# Ranking nanobody variants against a bacterial sulfurtransferase

The target was a bacterial sulfurtransferase, or possibly one domain of it: METTMTQSIESFPNAPAGWTPDQAVKIAKEENIELTDDHWQLIIALQEYYTKVEVPKLRQVKDALNEKFHSKGGVKYLHQVIPGGPIAAGCKMAGLEIPAGAVDKSFGSVA

The starting binder was a nanobody of 126 residues: EVQLVESGGGVVQPGGSLRLSCAASGFDFSRGQMYWYRQAAGIERELIASIAHNGRAWYVDSVKGRFTISRDNSENTMYLQMNSLRAEDTGLYYCARVAISDVSLSDIYRRLRWYWGQGTLVTVSS

Here is the predicted structure of the unmutated complex.
């Protein structure tokens, strides 16, 4: 069916100033991530959450993503979407600072 | 149908001012970022300013302090006030918007789409 229900066109209402989605595409290409709707929804969710807090902490970001993606399995599901760390990569693509602890500096692991 | 129409370009001497307008229709203007790009001959388009839904502005360093972006959501219009113009500001100025949208039922995945105006020419003659 070719019905164009033109609703829910998302235009990144909470994007940081100066951010464009082309920046996300460039980062995804550099990290060999094939962008899907889940990746865009992660970016939009992170941008929205960062408007609600001044200095987001890793646990707070995890809790917000678990709530937003609850029906799909939360952050555990997002690790399947971005195995290298959905929060660190998501924040980079979204133009946001990565919260402290998303990269384990003691062992070089990523969250 | 999404439409963006720029106006206000013209010829101006260095140090002069111009005010560009971008009239928008076919989408909820108030909910997303709007962008100004410019393109000099032979060069790729350059993002020069953006404005968020709440009015927060960003500027590339080369125009910061000289250009002011603004929006009037009641008129579905974005503006670019350009002061202290220089020869290197010469170019075609575009307003732009980006969205993720479904195109048809057979394209159930959301897709990134840029919408551009036709551009308005600014010439700063030295």
């Amino acid at each position: 069916m070719e019905t164009t229900m033109t609703q829910s066109i998302e235009s990144f209402p909470n994007a940081p100033a100066g951010w464009t989605p082309d920046q996300a595409v460039k980062i995804a290409k550099e990290e060999n991530i094939e962008l899907t709707d889940d990746h865009w929804q992660l970016i939009i969710a992170l941008q929205e959450y960062y408007t609600k807090v001044e200095v987001p902490k890793l646990r707070q970001v995890k809790d917000a993503l678990n709530e937003k993606f609850h029906s799909k399995g939360g952050v555990k599901y997002l690790h399947q979407v971005i195995p290298g760390g959905p929060i660190a990569a998501g924040c980079k693509m979204a133009g946001l600072e990565i919260p402290a602890g998303a990269v384990d500096k003691s062992f070089g692991s990523v969250a | 149908e999404v439409q963006l129409v720029e106006s206000g370009g013209g010829v101006v001497q260095p140090g002069g001012s111009l005010r560009l307008s971008c009239a928008a229709s076919g989408f909820d203007f108030s909910r997303g970022q709007m962008y100004w790009y410019r393109q000099a001959a032979g060069i790729e388009r350059e993002l020069i300013a953006s404005i968020a839904h709440n009015g927060r502005a960003w500027y590339v360093d080369s125009v910061k302090g000289r250009f002011t972006i603004s929006r009037d959501n009641s008129e579905n219009t974005m503006y670019l006030q350009m002061n202290s113009l220089r020869a290197e500001d010469t170019g075609l100025y575009y307003c732009a918007r980006v969205a993720i949208s479904d195109v048809s039922l057979s394209d159930i995945y959301r897709r990134l789409r840029w919408y551009w105006g036709q551009g308005t020419l600014v010439t700063v003659s030295s």

The site comprised the target's N-terminal strand (S8 to E10), the following loop (S11 to T20), and a helical surface bearing P21, D22, D37 and W40. The binder's CDR1 and CDR2 lay along the loop, while CDR3 reached the strand and helices. Numbering is sequential along each chain and follows no antibody scheme.

All structures and binding effects described here were computed, not measured. Each variant was made from, and compared with, the best design so far, called the reference.

## CDR3 and its CDR1 neighbor

The first variant carried L105D, at a CDR3 leucine with no lasting target contact. What it produced was essentially unaltered predicted binding. The aspartate also stayed free, although binder R110 lost its salt bridge to target D37, and binder I108 and Y109 met target L35 and V25, respectively. These changes may have balanced out, and the start remained the reference.

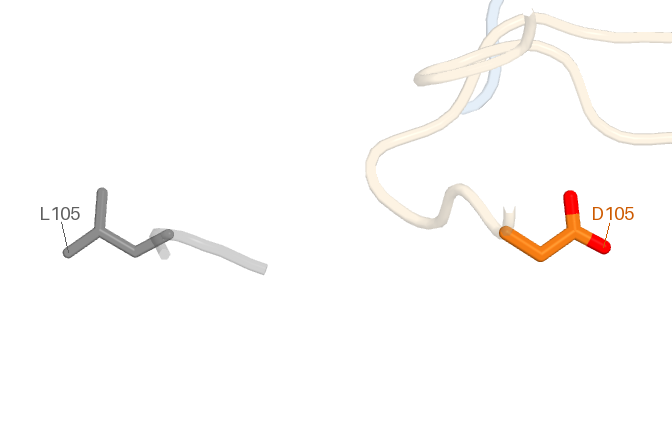
L105D is shown with the old binder laid onto the new pose, the old side chain gray and the new orange, while target residues, blue in other close-ups, are too distant to appear. Throughout, dashed lines are the polar contacts of just the one model drawn; the discussion ignores those that don't recur across predictions.

Q33P+L112I changed two loops. In CDR1, Q33 had touched target A15 and hydrogen-bonded to the backbone of A15 and P16; in CDR3, L112 had rested against target F12, P21 and W40. When the binder underwent both mutations, its complex was predicted to form far more readily, and this variant became the reference. P33 kept only the A15 contact, and I112 kept P21 and W40. Binder R31, Y35 and A52 gained contacts with target S11, W19 and A17, respectively, while binder H53 lost its hydrogen bond to target P13. Proline may have stiffened CDR1 in a suitable shape, but neither mutation was tested alone.

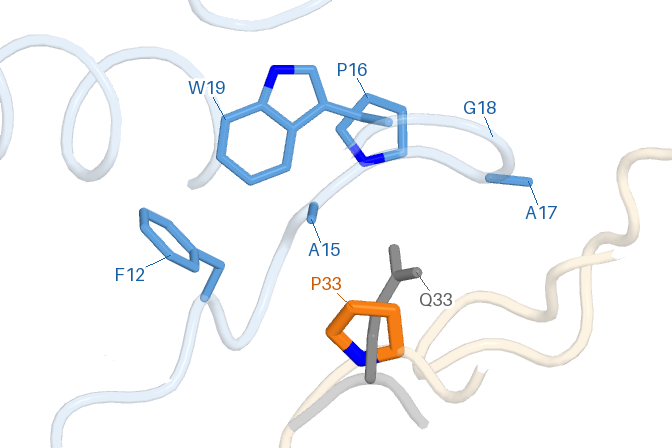
Q33P is shown beside target F12 and A15 to W19.

V98Y placed an aromatic ring where a CDR3 valine had met target P21. With it introduced, predicted affinity fell sharply. The tyrosine reached target F12 as well, but the binder shifted and lost packing against target A15, A17 and W19. The added bulk probably pried CDR1 and CDR2 from the loop.

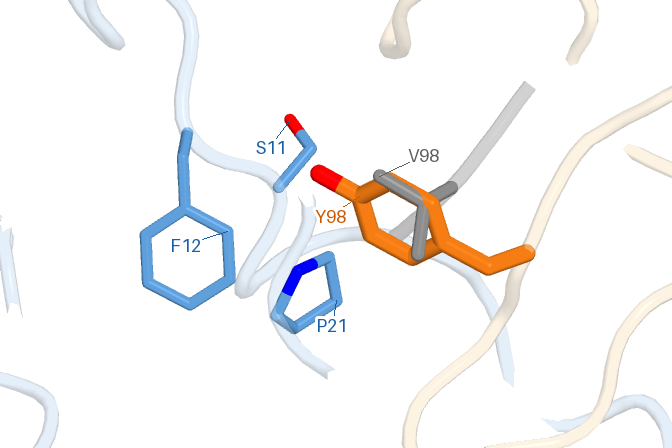
V98Y is shown with target S11, F12 and P21.

Y115T shortened a CDR3 residue that had only grazed target I9. Upon this mutation, the modelled complex formed about as readily, and the reference stood. Threonine made no persistent contact, suggesting that the ring had contributed little.

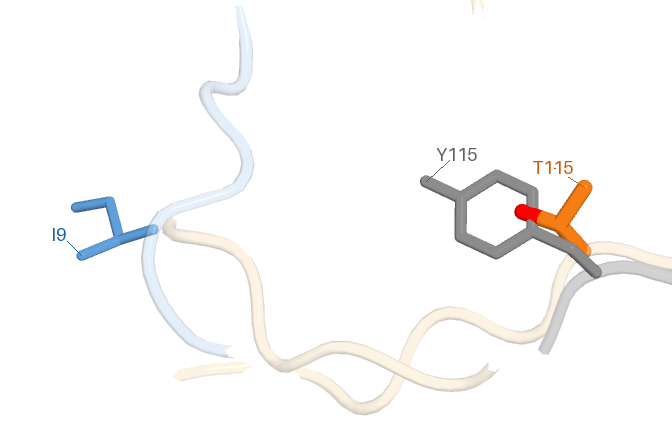
Y115T is shown near target I9.

P33L+V98W enlarged the binder residues lying against target A15 and P21, respectively. What the pair produced was much weaker predicted binding. L33 moved to target A17 and W98 spread over target F12, W19 and P21, but the binder was displaced, losing contacts made by its R31, Y35 and A52. Crowding at position 98 would agree with V98Y, although losing the proline may also have mattered.

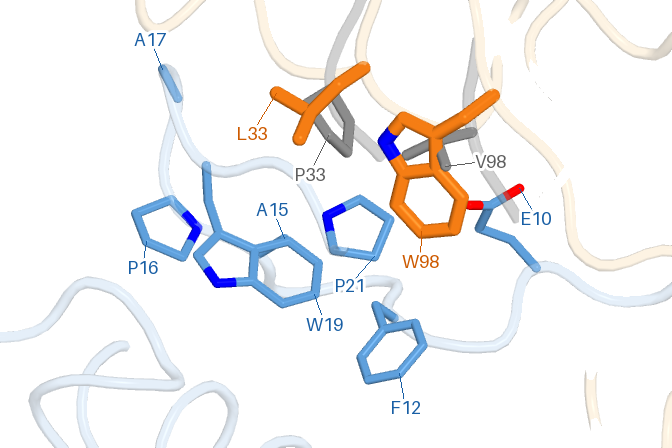
P33L+V98W is shown among target F12, A15, A17, W19 and P21.

## Around the target's long loop

Y35R replaced a CDR1 tyrosine that had hydrogen-bonded to the target's W19 backbone and lain against W19 and T20. Once the binder underwent this mutation, its complex was expected to form far less readily. No reliable binding arrangement emerged, so new contacts could not be assigned. A flexible, charged arginine presumably could not imitate a flat ring with a precisely placed hydroxyl.

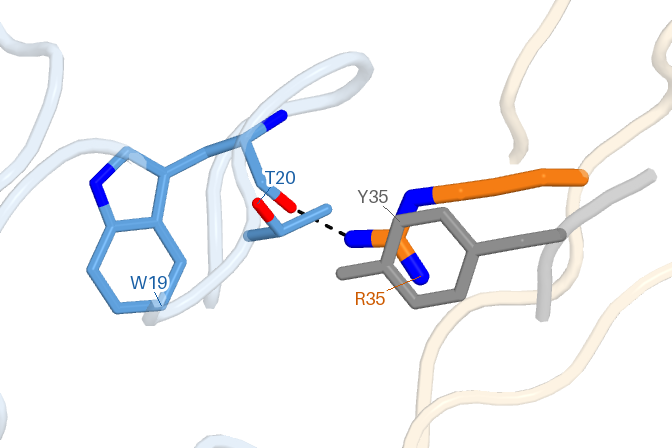
Y35R is shown with target W19 and T20.

P33Y exchanged the binder proline resting on target A15 for tyrosine. With it introduced, computed affinity fell steeply. The binder could not be placed with confidence, but a large ring plausibly did not fit so close to the target loop.

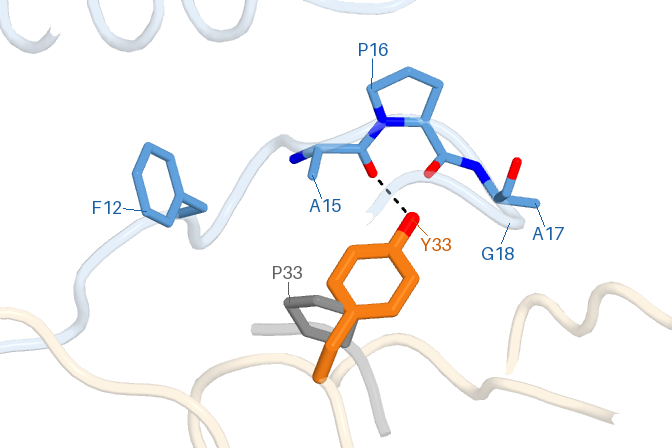
P33Y is shown beside target F12 and A15 to G18.

Y35L+R97H altered the tyrosine at target W19 and T20, together with a CDR3 arginine that had skimmed target S11. Upon these mutations, the modelled complex formed far less readily, and its geometry was uncertain. Leucine lacks the tyrosine's hydrogen-bonding group, a possible cause that could not be separated from R97H.

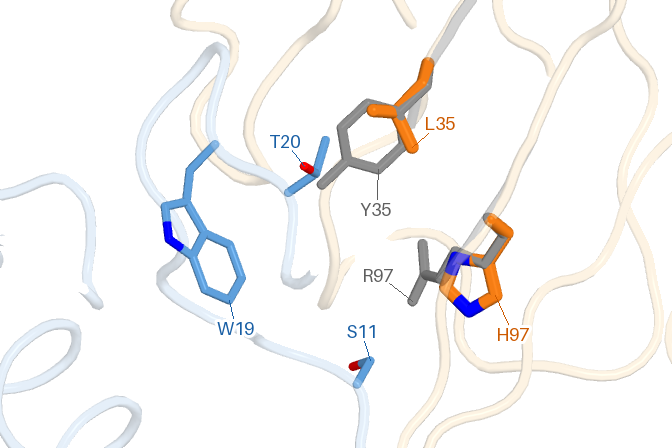
Y35L+R97H is laid onto the reference pose, with target S11, W19 and T20.

Y35V+R110P changed the same tyrosine and the CDR3 arginine that had formed a salt bridge with target D37. What this produced was much weaker predicted binding, again without a dependable structure. Valine cannot supply the hydroxyl, and proline removes the charge while constraining the backbone, so either could have been responsible.

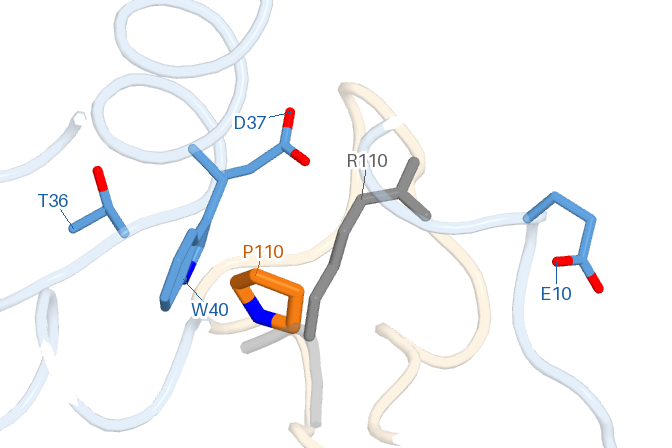
R110P is shown with target E10, T36, D37 and W40.

R97L removed the binder arginine at the edge of target S11. When the binder underwent this mutation, its complex was predicted to form about as readily, and the reference was retained. Leucine found no stable partner. Contacts gained elsewhere with target I9, F12 and P13 may have offset those lost at S11, A17 and W19. This tolerance hinted that Y35L had been the costlier half of Y35L+R97H.

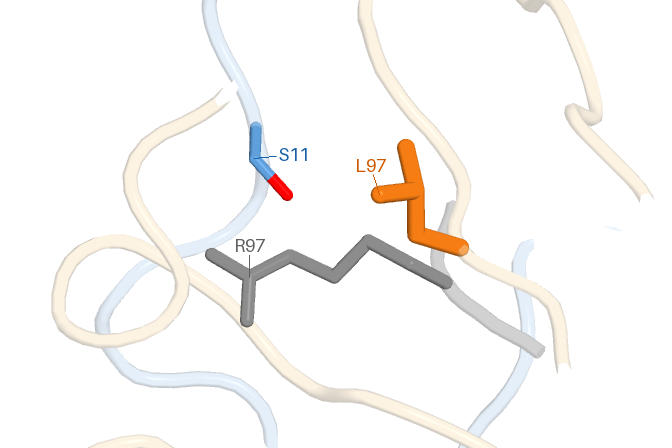
R97L is shown near target S11.

G32S+A52F enlarged a CDR1 glycine lightly touching target S11 to P13 and a CDR2 alanine seated on target A17. With both introduced, predicted affinity fell greatly. No trustworthy placement was obtained. Phenylalanine may have overfilled the space at A17, though the serine could also have interfered.

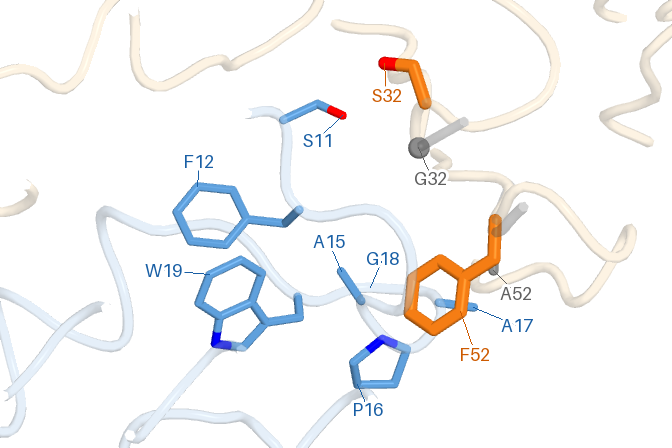
G32S+A52F is laid onto the reference pose, with target S11, F12 and A15 to W19.

G32Y+V103N changed that glycine and a CDR3 valine that had brushed target Q7. Upon these mutations, the modelled complex formed less readily. Y32 leaned on target S11, while N103 made no regular contact. Despite gains at target F12 and P13, packing at A15, A17 and W19 disappeared, suggesting a poorer fit along the loop.

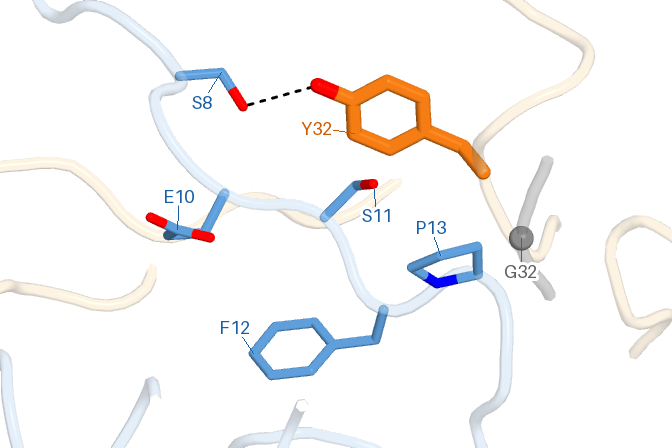
G32Y is shown with target S8 and E10 to P13.

H53S shortened a CDR2 histidine that had lain against target P13 and N14. What it produced was tighter predicted binding, and the variant became the reference. Serine hydrogen-bonded to the P13 backbone, although binder Y35 lost its packing against target W19. The small hydroxyl probably reached the loop's backbone more easily than the bulky ring had.

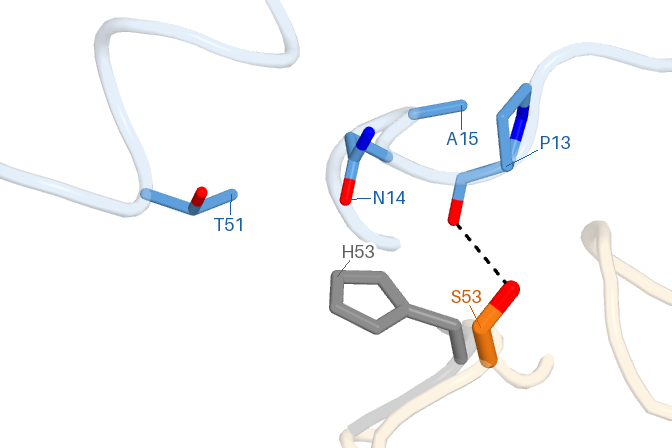
H53S is shown beside target P13, N14 and A15.

G32Y was then made alone, at the glycine still bordering target S11 to P13. When the binder underwent it, the complex was expected to form less readily. Tyrosine again met S11, but binder P33 left target A15, and binder R97 lost a hydrogen bond to S11. The mutation thus carried a penalty without V103N, perhaps because CDR1 needed glycine's small size or backbone freedom.

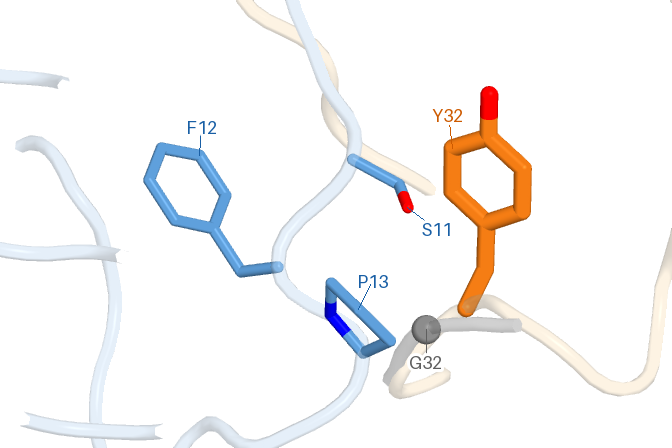
G32Y is shown with target S11, F12 and P13.

## CDR3 along the target's strand

I100V trimmed a binder isoleucine that had packed against target F12 and W40 and paired its backbone with target E10. With valine introduced, predicted affinity fell. Both aromatic contacts survived, but the backbone hydrogen bond did not. Isoleucine's extra carbon may have held the main chain in position for pairing.

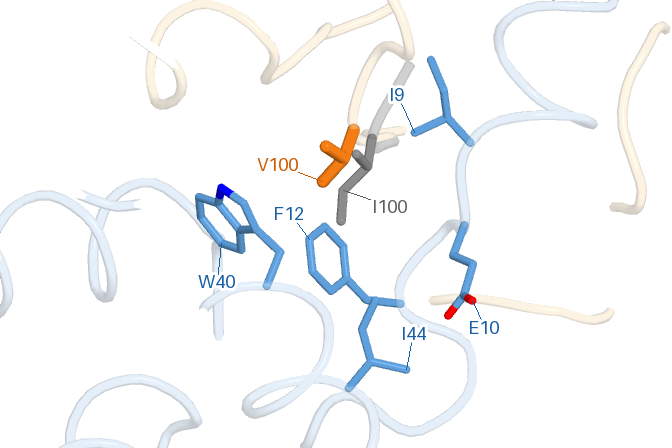
I100V is shown among target I9, E10, F12 and W40.

D102N neutralized a binder aspartate that had touched target S8 and shared a backbone hydrogen bond with it. Upon this mutation, the modelled complex formed more readily, giving a new reference. Asparagine kept that bond and added another to the S8 backbone, although binder R97 lost its bond to target S11. The gain could have reflected the amide's ability to donate a hydrogen bond, or the removal of negative charge near an acidic target surface.

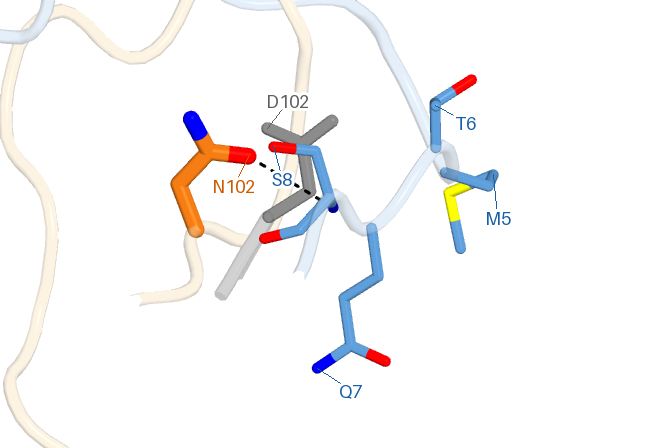
D102N is shown alongside target M5 to S8.

N102S shortened the asparagine bonded to the backbone of target S8. What it produced was roughly unaltered predicted binding, so N102 stayed. Serine gave up both backbone interactions but made its own hydrogen bond to S8. A neutral polar side chain therefore seemed more important than the amide itself.

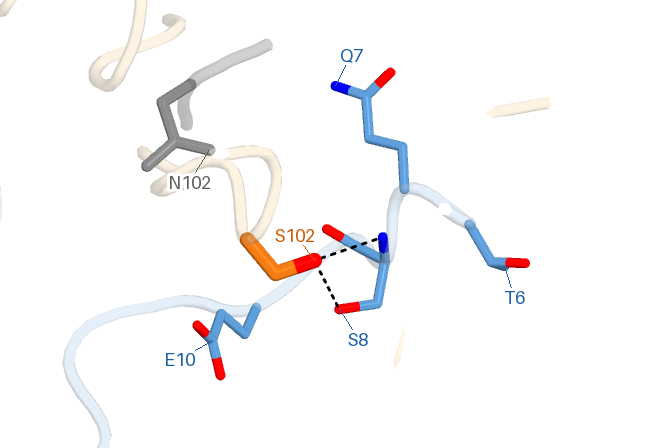
N102S is shown with the old binder laid onto the new pose, beside target T6, Q7, S8 and E10.

## The whole interface

The best design carried Q33P+H53S+D102N+L112I and was predicted to bind far better than the start: EVQLVESGGGVVQPGGSLRLSCAASGFDFSRGPMYWYRQAAGIERELIASIASNGRAWYVDSVKGRFTISRDNSENTMYLQMNSLRAEDTGLYYCARVAISNVSLSDIYRRIRWYWGQGTLVTVSS

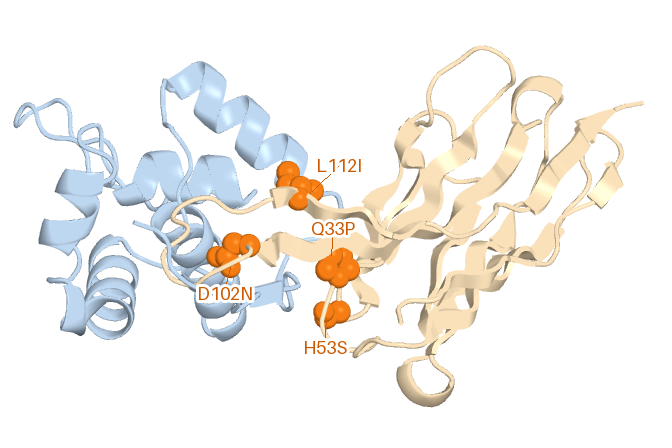
The final complex is shown with the target pale blue, the binder pale orange and the side chains that differ from the start as orange spheres.

Along the target's loop, the predictions favored compact binder residues and hydrogen bonds to the target backbone: glycine at 32, proline at 33, alanine at 52 and serine at 53, with tyrosine at 35 reaching target W19. Proline's advantage over glutamine was seen only alongside L112I, and A52 was changed only in a pair. Binder S50 and W58 also held this loop but were never varied.

In CDR3, the predictions favored valine at 98 against target P21, isoleucine at 100 against target F12 and W40, and a neutral polar residue at 102 beside target S8. Binder R110 paired with target E10 and D37, while binder I112 and W114 covered target T20 to D22, though their separate contributions were not isolated. Binder positions 97, 105 and 115 each tolerated a substitution. The changes to avoid, by these predictions, were added bulk at 32, 33 or 98, replacement of Y35, shortening of I100 and negative charge at 102. Larger side chains that gained a local contact repeatedly cost the binder its modelled fit elsewhere.